Student: An arginine sits on one strand of the site on our target, the RQC P-site tRNA stabilizing factor from Clostridia, with an asparagine and a tyrosine in nearby loops.

The target sequence is: MRLDKFLKVSRIIKRRSVANELCDGGRVAVNGRTAKASYKVEVGDNIVVTIGDRVDSFEVLSTVERPGKEAAALMFKKV

The starting nanobody is: QVQLVESGGGLVQAGGSLRLSCAASGIIGELTFMAWYRQDPGKQRALVARIFDNGTTQYDDSVKGRFTISRDNAKNTVHLQMNSLKPEDTAVYYCNAYEHERRKRYWGQGTQVTVSS

Structure prediction before any mutation:
């Protein structure tokens, strides 16, 4: 699953276009390295999103396609 | 071929301490992080602690203040100091490492930690 799609379907970022812009702006790191929107996310990846002064870090728990709202909340754990 | 070898597990009474160690061997590039995961029977492995090559650390909320992760980048070793152990900490603990250049994830074989009441 692409990084921008993961951020959107997991509901970490509401809109895919915003997730894509954050990746292009260097605001998203995977496993300690800045990642492109096309980066393929895997279970066990660490994702860090930086927006202004706010830094949020996540552990990827699953990459299921088309999750419902409840399943989307289970795709990650905030760390 | 890369191998992760854990040591330091065992049986300890509640309130006690253990130090887990993991050494990475083989031909490897830079390990961007090393980590400890735990596995309970029938469950997915869960992150306990992670340490990045720049020294940044992450901990599961249940172990904050009790566990400390550290690494020696030159030796590709990671340690988990486990203090104030509880029966709930009983699990198999796995060493984990990530190599960014190859996009490779490595796992150890696990070490049993048992905390008796």

How does the binder meet this site?

Tutor: Mainly through its three CDR loops, with some framework contacts. We number each chain sequentially, without an antibody scheme. All structures and binding effects here are predictions, and none is measured.

Student: The first design changes binder Glu30 to Asp in CDR1, plus Phe52 to Met and Asp53 to Ile in CDR2. What do the originals touch?

Tutor: Glu30 grazes target Arg33, Asp53 forms a salt bridge with it, and Phe52 rests against target Asn31, Gly32 and Asn46. The design ranks far worse, with no reliable pose. Losing a charge partner and a ring could both contribute.

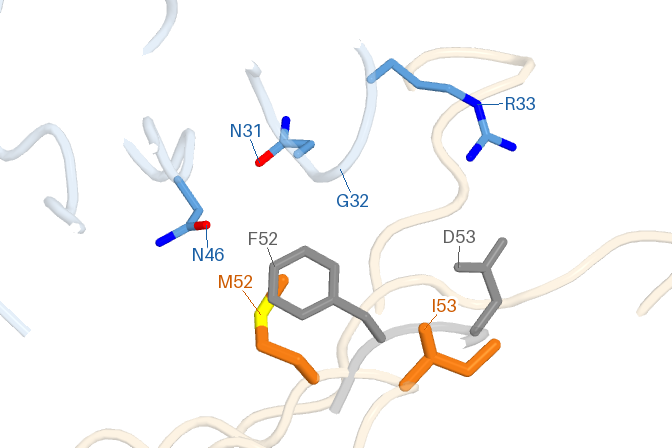
Phe52 to Met and Asp53 to Ile beside target Asn31, Gly32, Arg33 and Asn46, with old side chains gray, new ones orange and target residues blue. The close-ups each come from a single predicted structure, whose polar contacts are dashed; the text follows the consensus of the predictions, so the two can differ.

Student: What about Arg50 to Ser in CDR2, with Tyr98 to Phe and Arg103 to Lys in CDR3?

Tutor: Arg50 pairs with target Glu59 and hydrogen-bonds to the Gly44 backbone. Tyr98 lies against target Asn31 and hydrogen-bonds to Tyr39, which Arg103 also touches. Predicted affinity rises, making this the working design. Ser50 has no lasting contact, while Phe98 and Lys103 keep the packing. Binder Arg105 trades target Glu42 for Asn31, and binder Phe33 reaches Asn46. That rearrangement may help, but no single substitution can be credited.

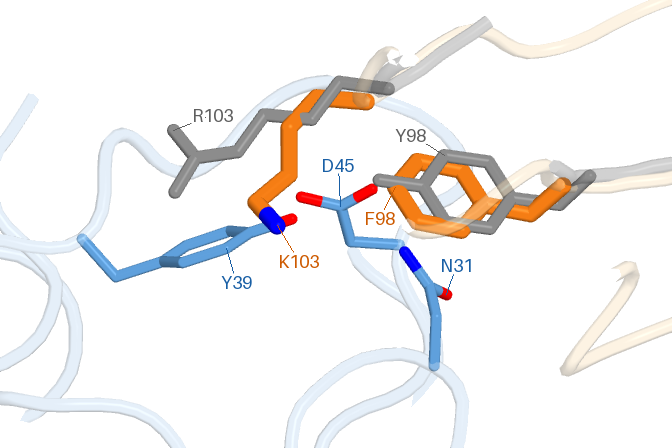
Tyr98 to Phe and Arg103 to Lys near target Asn31, Tyr39 and Asp45.

Student: How about Thr32 to His in CDR1, with Lys103 to Leu and Arg105 to Asp in CDR3?

Tutor: Thr32 bonds to the target's Asn31 backbone and touches Arg33, and Lys103 leans on Tyr39. Arg105 engages target Asn31, Gly44 and Asp45. By the model, this design is much less likely to bind, and its placement is uncertain. One plausible cause is an acid now facing Asp45.

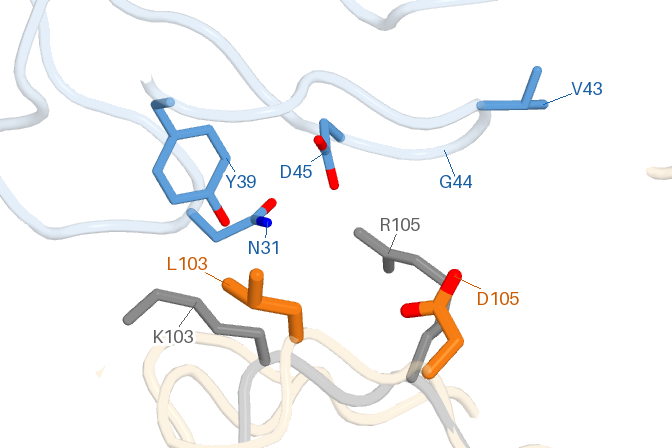
Arg105 to Asp and Lys103 to Leu, overlaid on the earlier pose near target Asn31, Tyr39, Gly44 and Asp45.

Student: And Phe52 to Ile, Lys103 to Arg and Arg105 to Asn?

Tutor: These residues cover the target's Asn31 loop, Tyr39 and Asp45, respectively. Predicted affinity falls sharply, and the pose shifts. Arg103 bonds to target Tyr39, Glu42 and Asp45, but Asn105 holds nothing steadily, Ile52 keeps only Gly32, and binder Gln58 loses its hydrogen bonds. The new salt bridges apparently cannot make up for that.

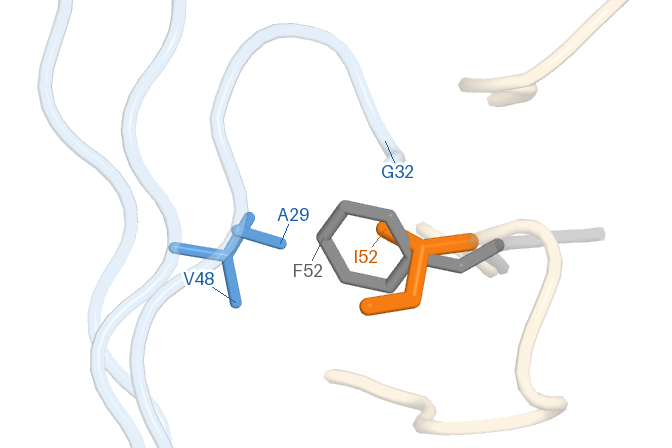
Phe52 to Ile near target Ala29, Gly32 and Val48, with the old binder overlaid on the new pose.

Student: What happens with Glu30 to Asn and Phe52 to Leu?

Tutor: In the working design, Glu30 forms a salt bridge with target Arg33, while Phe52 spans Asn31, Gly32 and Asn46. The pair is predicted to diminish binding greatly, leaving no dependable pose. The missing charge, the missing ring or both may be responsible.

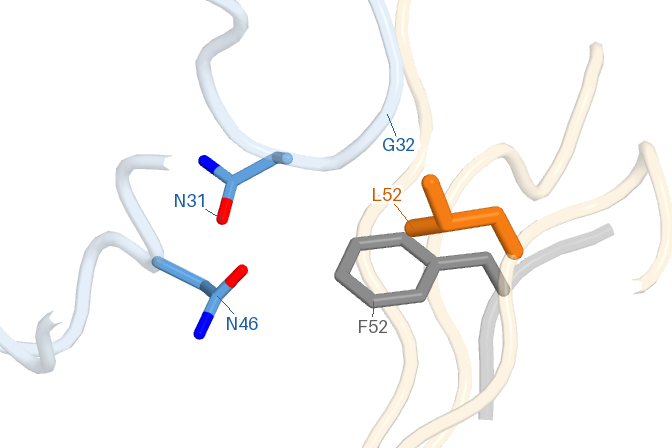
Phe52 to Leu beside target Asn31, Gly32 and Asn46.

Student: What does Gln58 to His do alone, in CDR2?

Tutor: Gln58 hydrogen-bonds to target Asn46 and Ser57. This design ranks worse. Histidine only brushes target Ser57 and Val79, probably because its rigid ring cannot reproduce the amide's bonds and nothing replaces them.

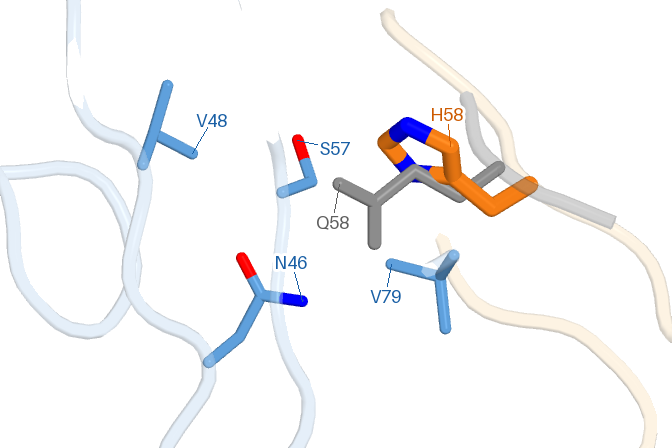
Gln58 to His among target Asn46, Val48, Ser57 and Val79.

Student: Suppose we combine Glu30 to Tyr, Phe33 to Ser in CDR1, and Phe52 to Leu.

Tutor: Glu30 pairs with target Arg33, and both phenylalanines press on target Asn31 and Asn46. Predicted affinity falls steeply, and the model cannot place the binder with confidence. Removing both rings likely strips the cover from those asparagines, on top of the lost charge.

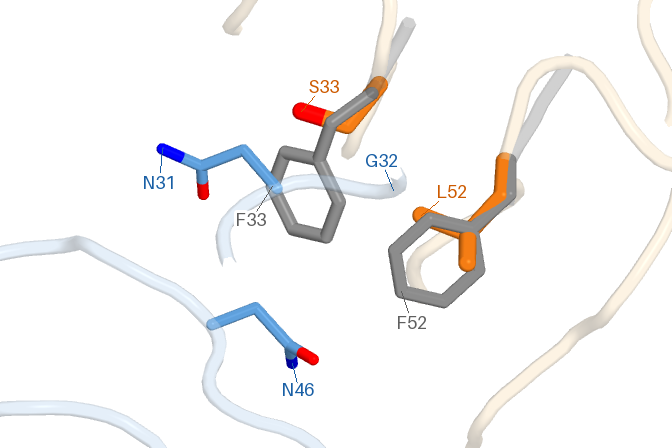
Phe52 to Leu and Phe33 to Ser, overlaid on the earlier pose near target Asn31, Gly32 and Asn46.

Student: And binder Phe33 to Arg by itself?

Tutor: That ring sits against target Asn31 and Asn46. The design ranks about the same and is not carried forward. The arginine keeps the Asn46 contact, bonds to the target's Gly44 backbone and pairs with Glu59. Polar gains seem to balance the lost packing.

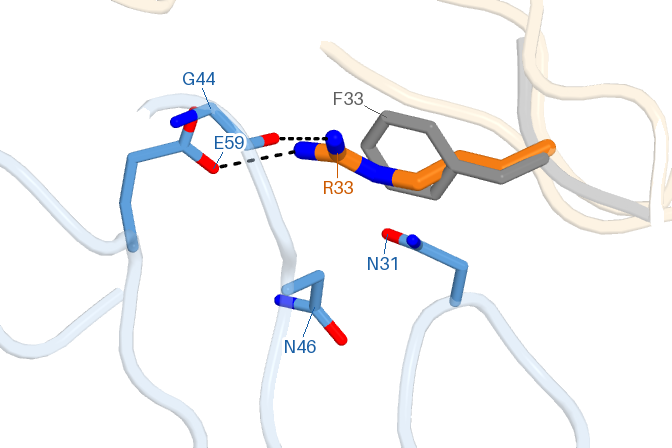
Binder Phe33 to Arg near target Asn31, Gly44, Asn46 and Glu59.

Student: What about just Glu30 to Phe?

Tutor: The glutamate's contact is its salt bridge to target Arg33. The binder becomes far less likely to bind, by the model, and has no convincing pose. This isolates position 30, suggesting that a ring cannot stand in for the acid.

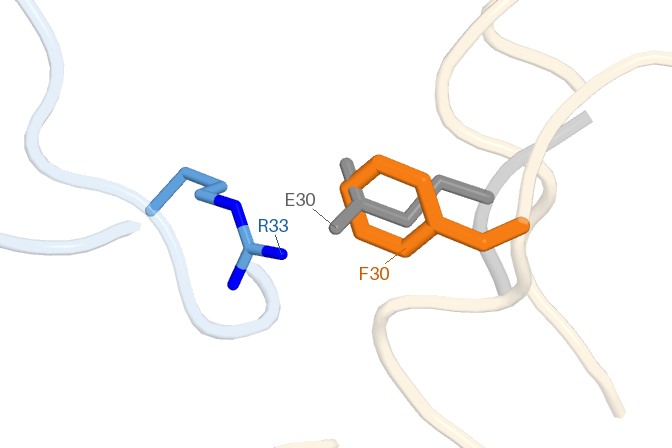
Glu30 to Phe, overlaid on the earlier pose beside target Arg33.

Student: How do Phe52 to Leu and Asp53 to Gln fare together?

Tutor: Phe52 lies across target Asn31, Gly32 and Asn46, and Asp53 pairs with Arg33. Predicted affinity falls. Leucine reaches only Gly32, and glutamine offers Arg33 a neutral hydrogen bond, so both contacts look diminished. A pose survives with Leu52 here, hinting that changing Glu30 contributed to the earlier, larger losses.

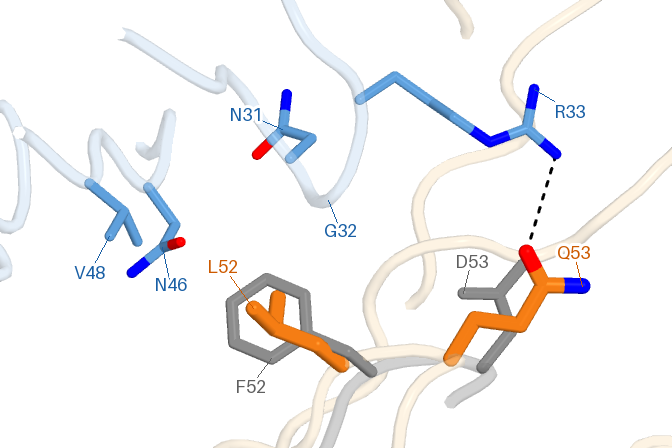
Phe52 to Leu and Asp53 to Gln near target Asn31, Gly32, Arg33 and Asn46.

Student: Consider Glu30 to Tyr, Phe33 to Thr and Asp53 to Trp.

Tutor: Both acids pair with target Arg33, while binder Phe33 covers Asn31 and Asn46. This ranks far worse, with no trustworthy pose. Leaving the target's arginine without its acidic partners is a likely reason.

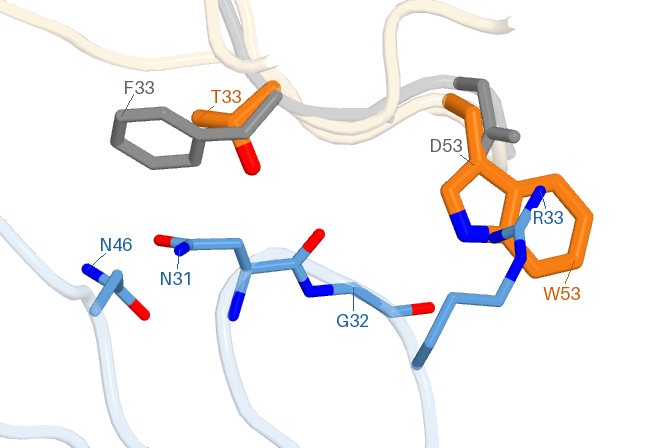
Asp53 to Trp and Phe33 to Thr, overlaid on the earlier pose near target Asn31, Gly32, Arg33 and Asn46.

Student: And Glu30 to Arg, Phe33 to Tyr and Phe98 to Leu?

Tutor: Glu30 holds target Arg33, and both rings touch target Asn31. The combination is predicted to diminish binding severely, and no clear pose emerges. Charge repulsion at Arg33 could suffice, so we learn little about the other substitutions.

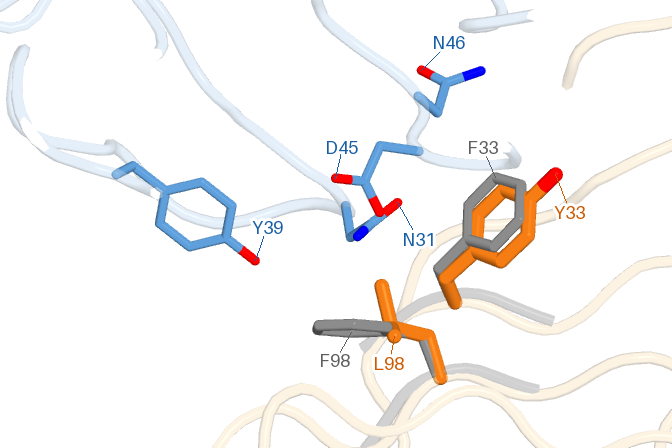
Phe98 to Leu and Phe33 to Tyr, overlaid on the earlier pose near target Asn31, Tyr39, Asp45 and Asn46.

Student: What does His100 to Trp do in CDR3?

Tutor: His100 rests on target Arg33. The substitution is predicted to boost binding and joins the working design. Tryptophan keeps that contact and also reaches target Tyr39. Its broader ring probably buries more surface, and aromatic faces generally suit both arginine and tyrosine.

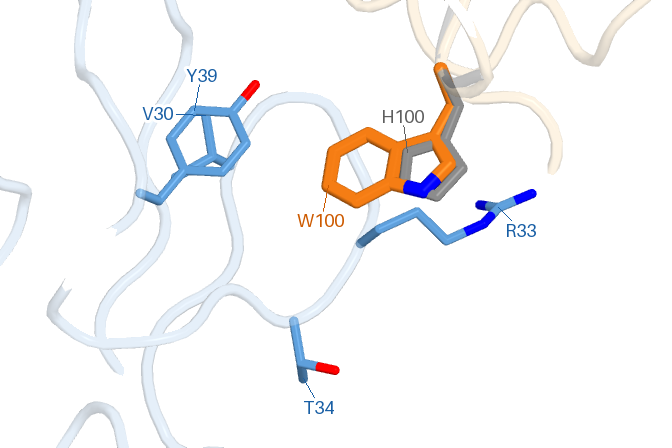
His100 to Trp among target Val30, Arg33, Thr34 and Tyr39.

Student: How about Phe52 to Pro?

Tutor: Phe52 still covers target Asn31, Gly32 and Asn46. With proline, the design ranks worse. It scarcely reaches Gly32, so it presumably lacks the breadth to cover this patch.

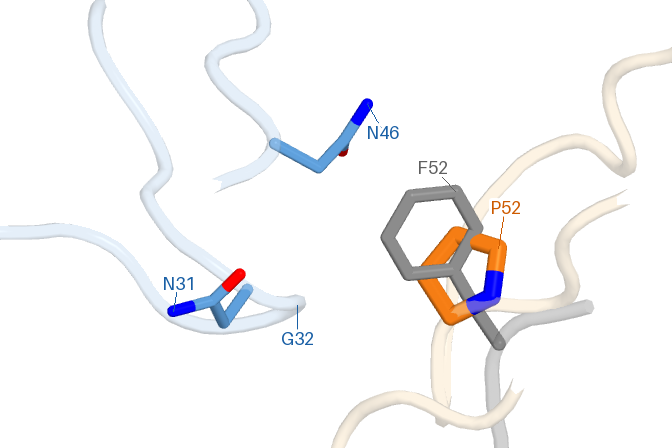
Phe52 to Pro beside target Asn31, Gly32 and Asn46.

Student: What about Ser50 to Arg with Gln58 to Gly?

Tutor: Ser50 has no stable partner, while Gln58 hydrogen-bonds to target Asn46 and Ser57. By the model, this design is more likely to bind, and it becomes the working design. Arg50 takes over those bonds and also lies against Asn46, while Gly58 just grazes Val79. Binder Phe52 gains target Val48, and framework Leu47 gains Val79. Glycine may make room for the arginine, which had different partners at the start, but neither substitution is tested alone.

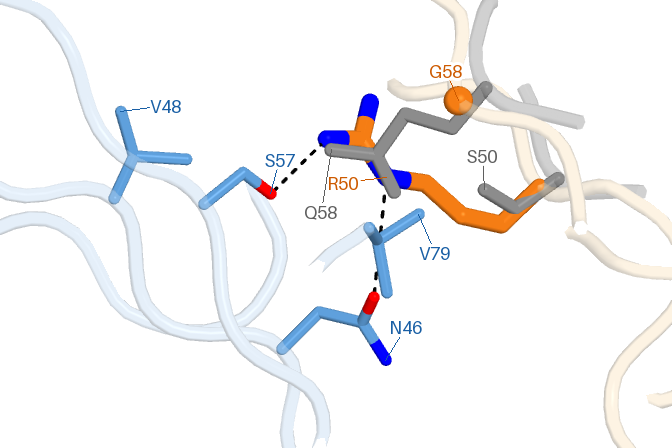
Ser50 to Arg and Gln58 to Gly near target Asn46, Val48, Ser57 and Val79.

Student: And Gly58 to Val, Phe98 to Ser and Trp100 to Met?

Tutor: Gly58 skims target Val79, Phe98 meets Asn31, and Trp100 spans Arg33 and Tyr39. Predicted affinity falls a long way, and the pose is unresolved. The lost rings may matter, and valine could crowd binder Arg50.

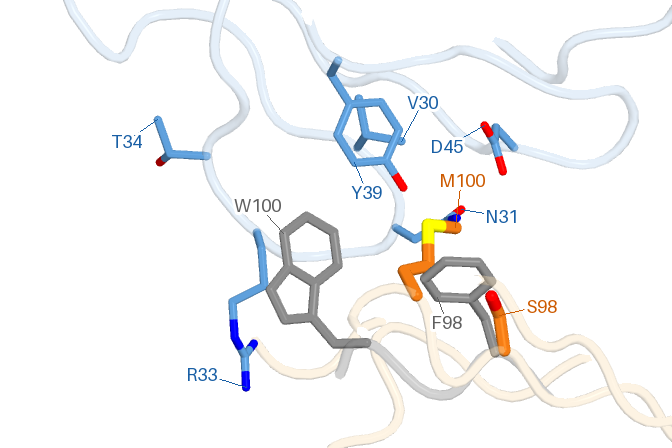
Trp100 to Met and Phe98 to Ser, overlaid on the earlier pose near target Asn31, Arg33 and Tyr39.

Student: What happens with Tyr59 to Arg in CDR2?

Tutor: Tyr59 only brushes target Val79. Predicted affinity is essentially unchanged, so tyrosine stays. Arginine makes the same faint contact, suggesting a peripheral position.

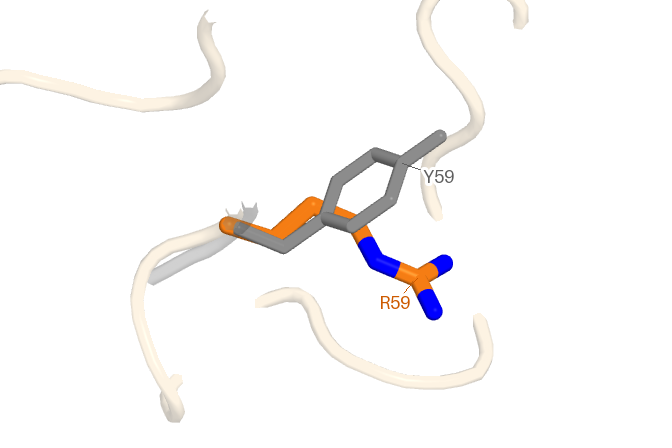
Tyr59 to Arg, with no target residue close enough to be drawn.

Student: Which design comes out best overall?

Tutor: The one carrying Gln58 to Gly, Tyr98 to Phe, His100 to Trp and Arg103 to Lys, with its original Arg50 restored. It ranks far better than the start, and its predicted interface is confident.

Its sequence is: QVQLVESGGGLVQAGGSLRLSCAASGIIGELTFMAWYRQDPGKQRALVARIFDNGTTGYDDSVKGRFTISRDNAKNTVHLQMNSLKPEDTAVYYCNAFEWERKKRYWGQGTQVTVSS

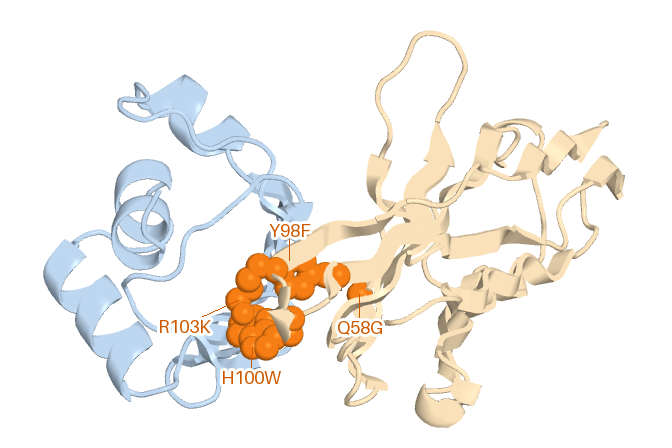
The whole final complex, with the target pale blue, the binder pale orange and side chains that differ from the start as orange spheres.

Student: So what does this target want from a binder?

Tutor: The predictions favor acids at binder positions 30 and 53 beside target Arg33, and tryptophan at 100 spanning Arg33 and Tyr39. They favor phenylalanines at 52 and 98 around the target's Asn31 loop, while binder position 33 accepts phenylalanine or arginine. Arg50, paired with Gly58, suits target Asn46 and Ser57, and Arg105 suits Gly44 and Asp45, though it is never varied alone. They argue against replacing Glu30, shrinking Phe52, putting an acid opposite target Asp45, or leaving Asn46 and Ser57 without a hydrogen-bond partner.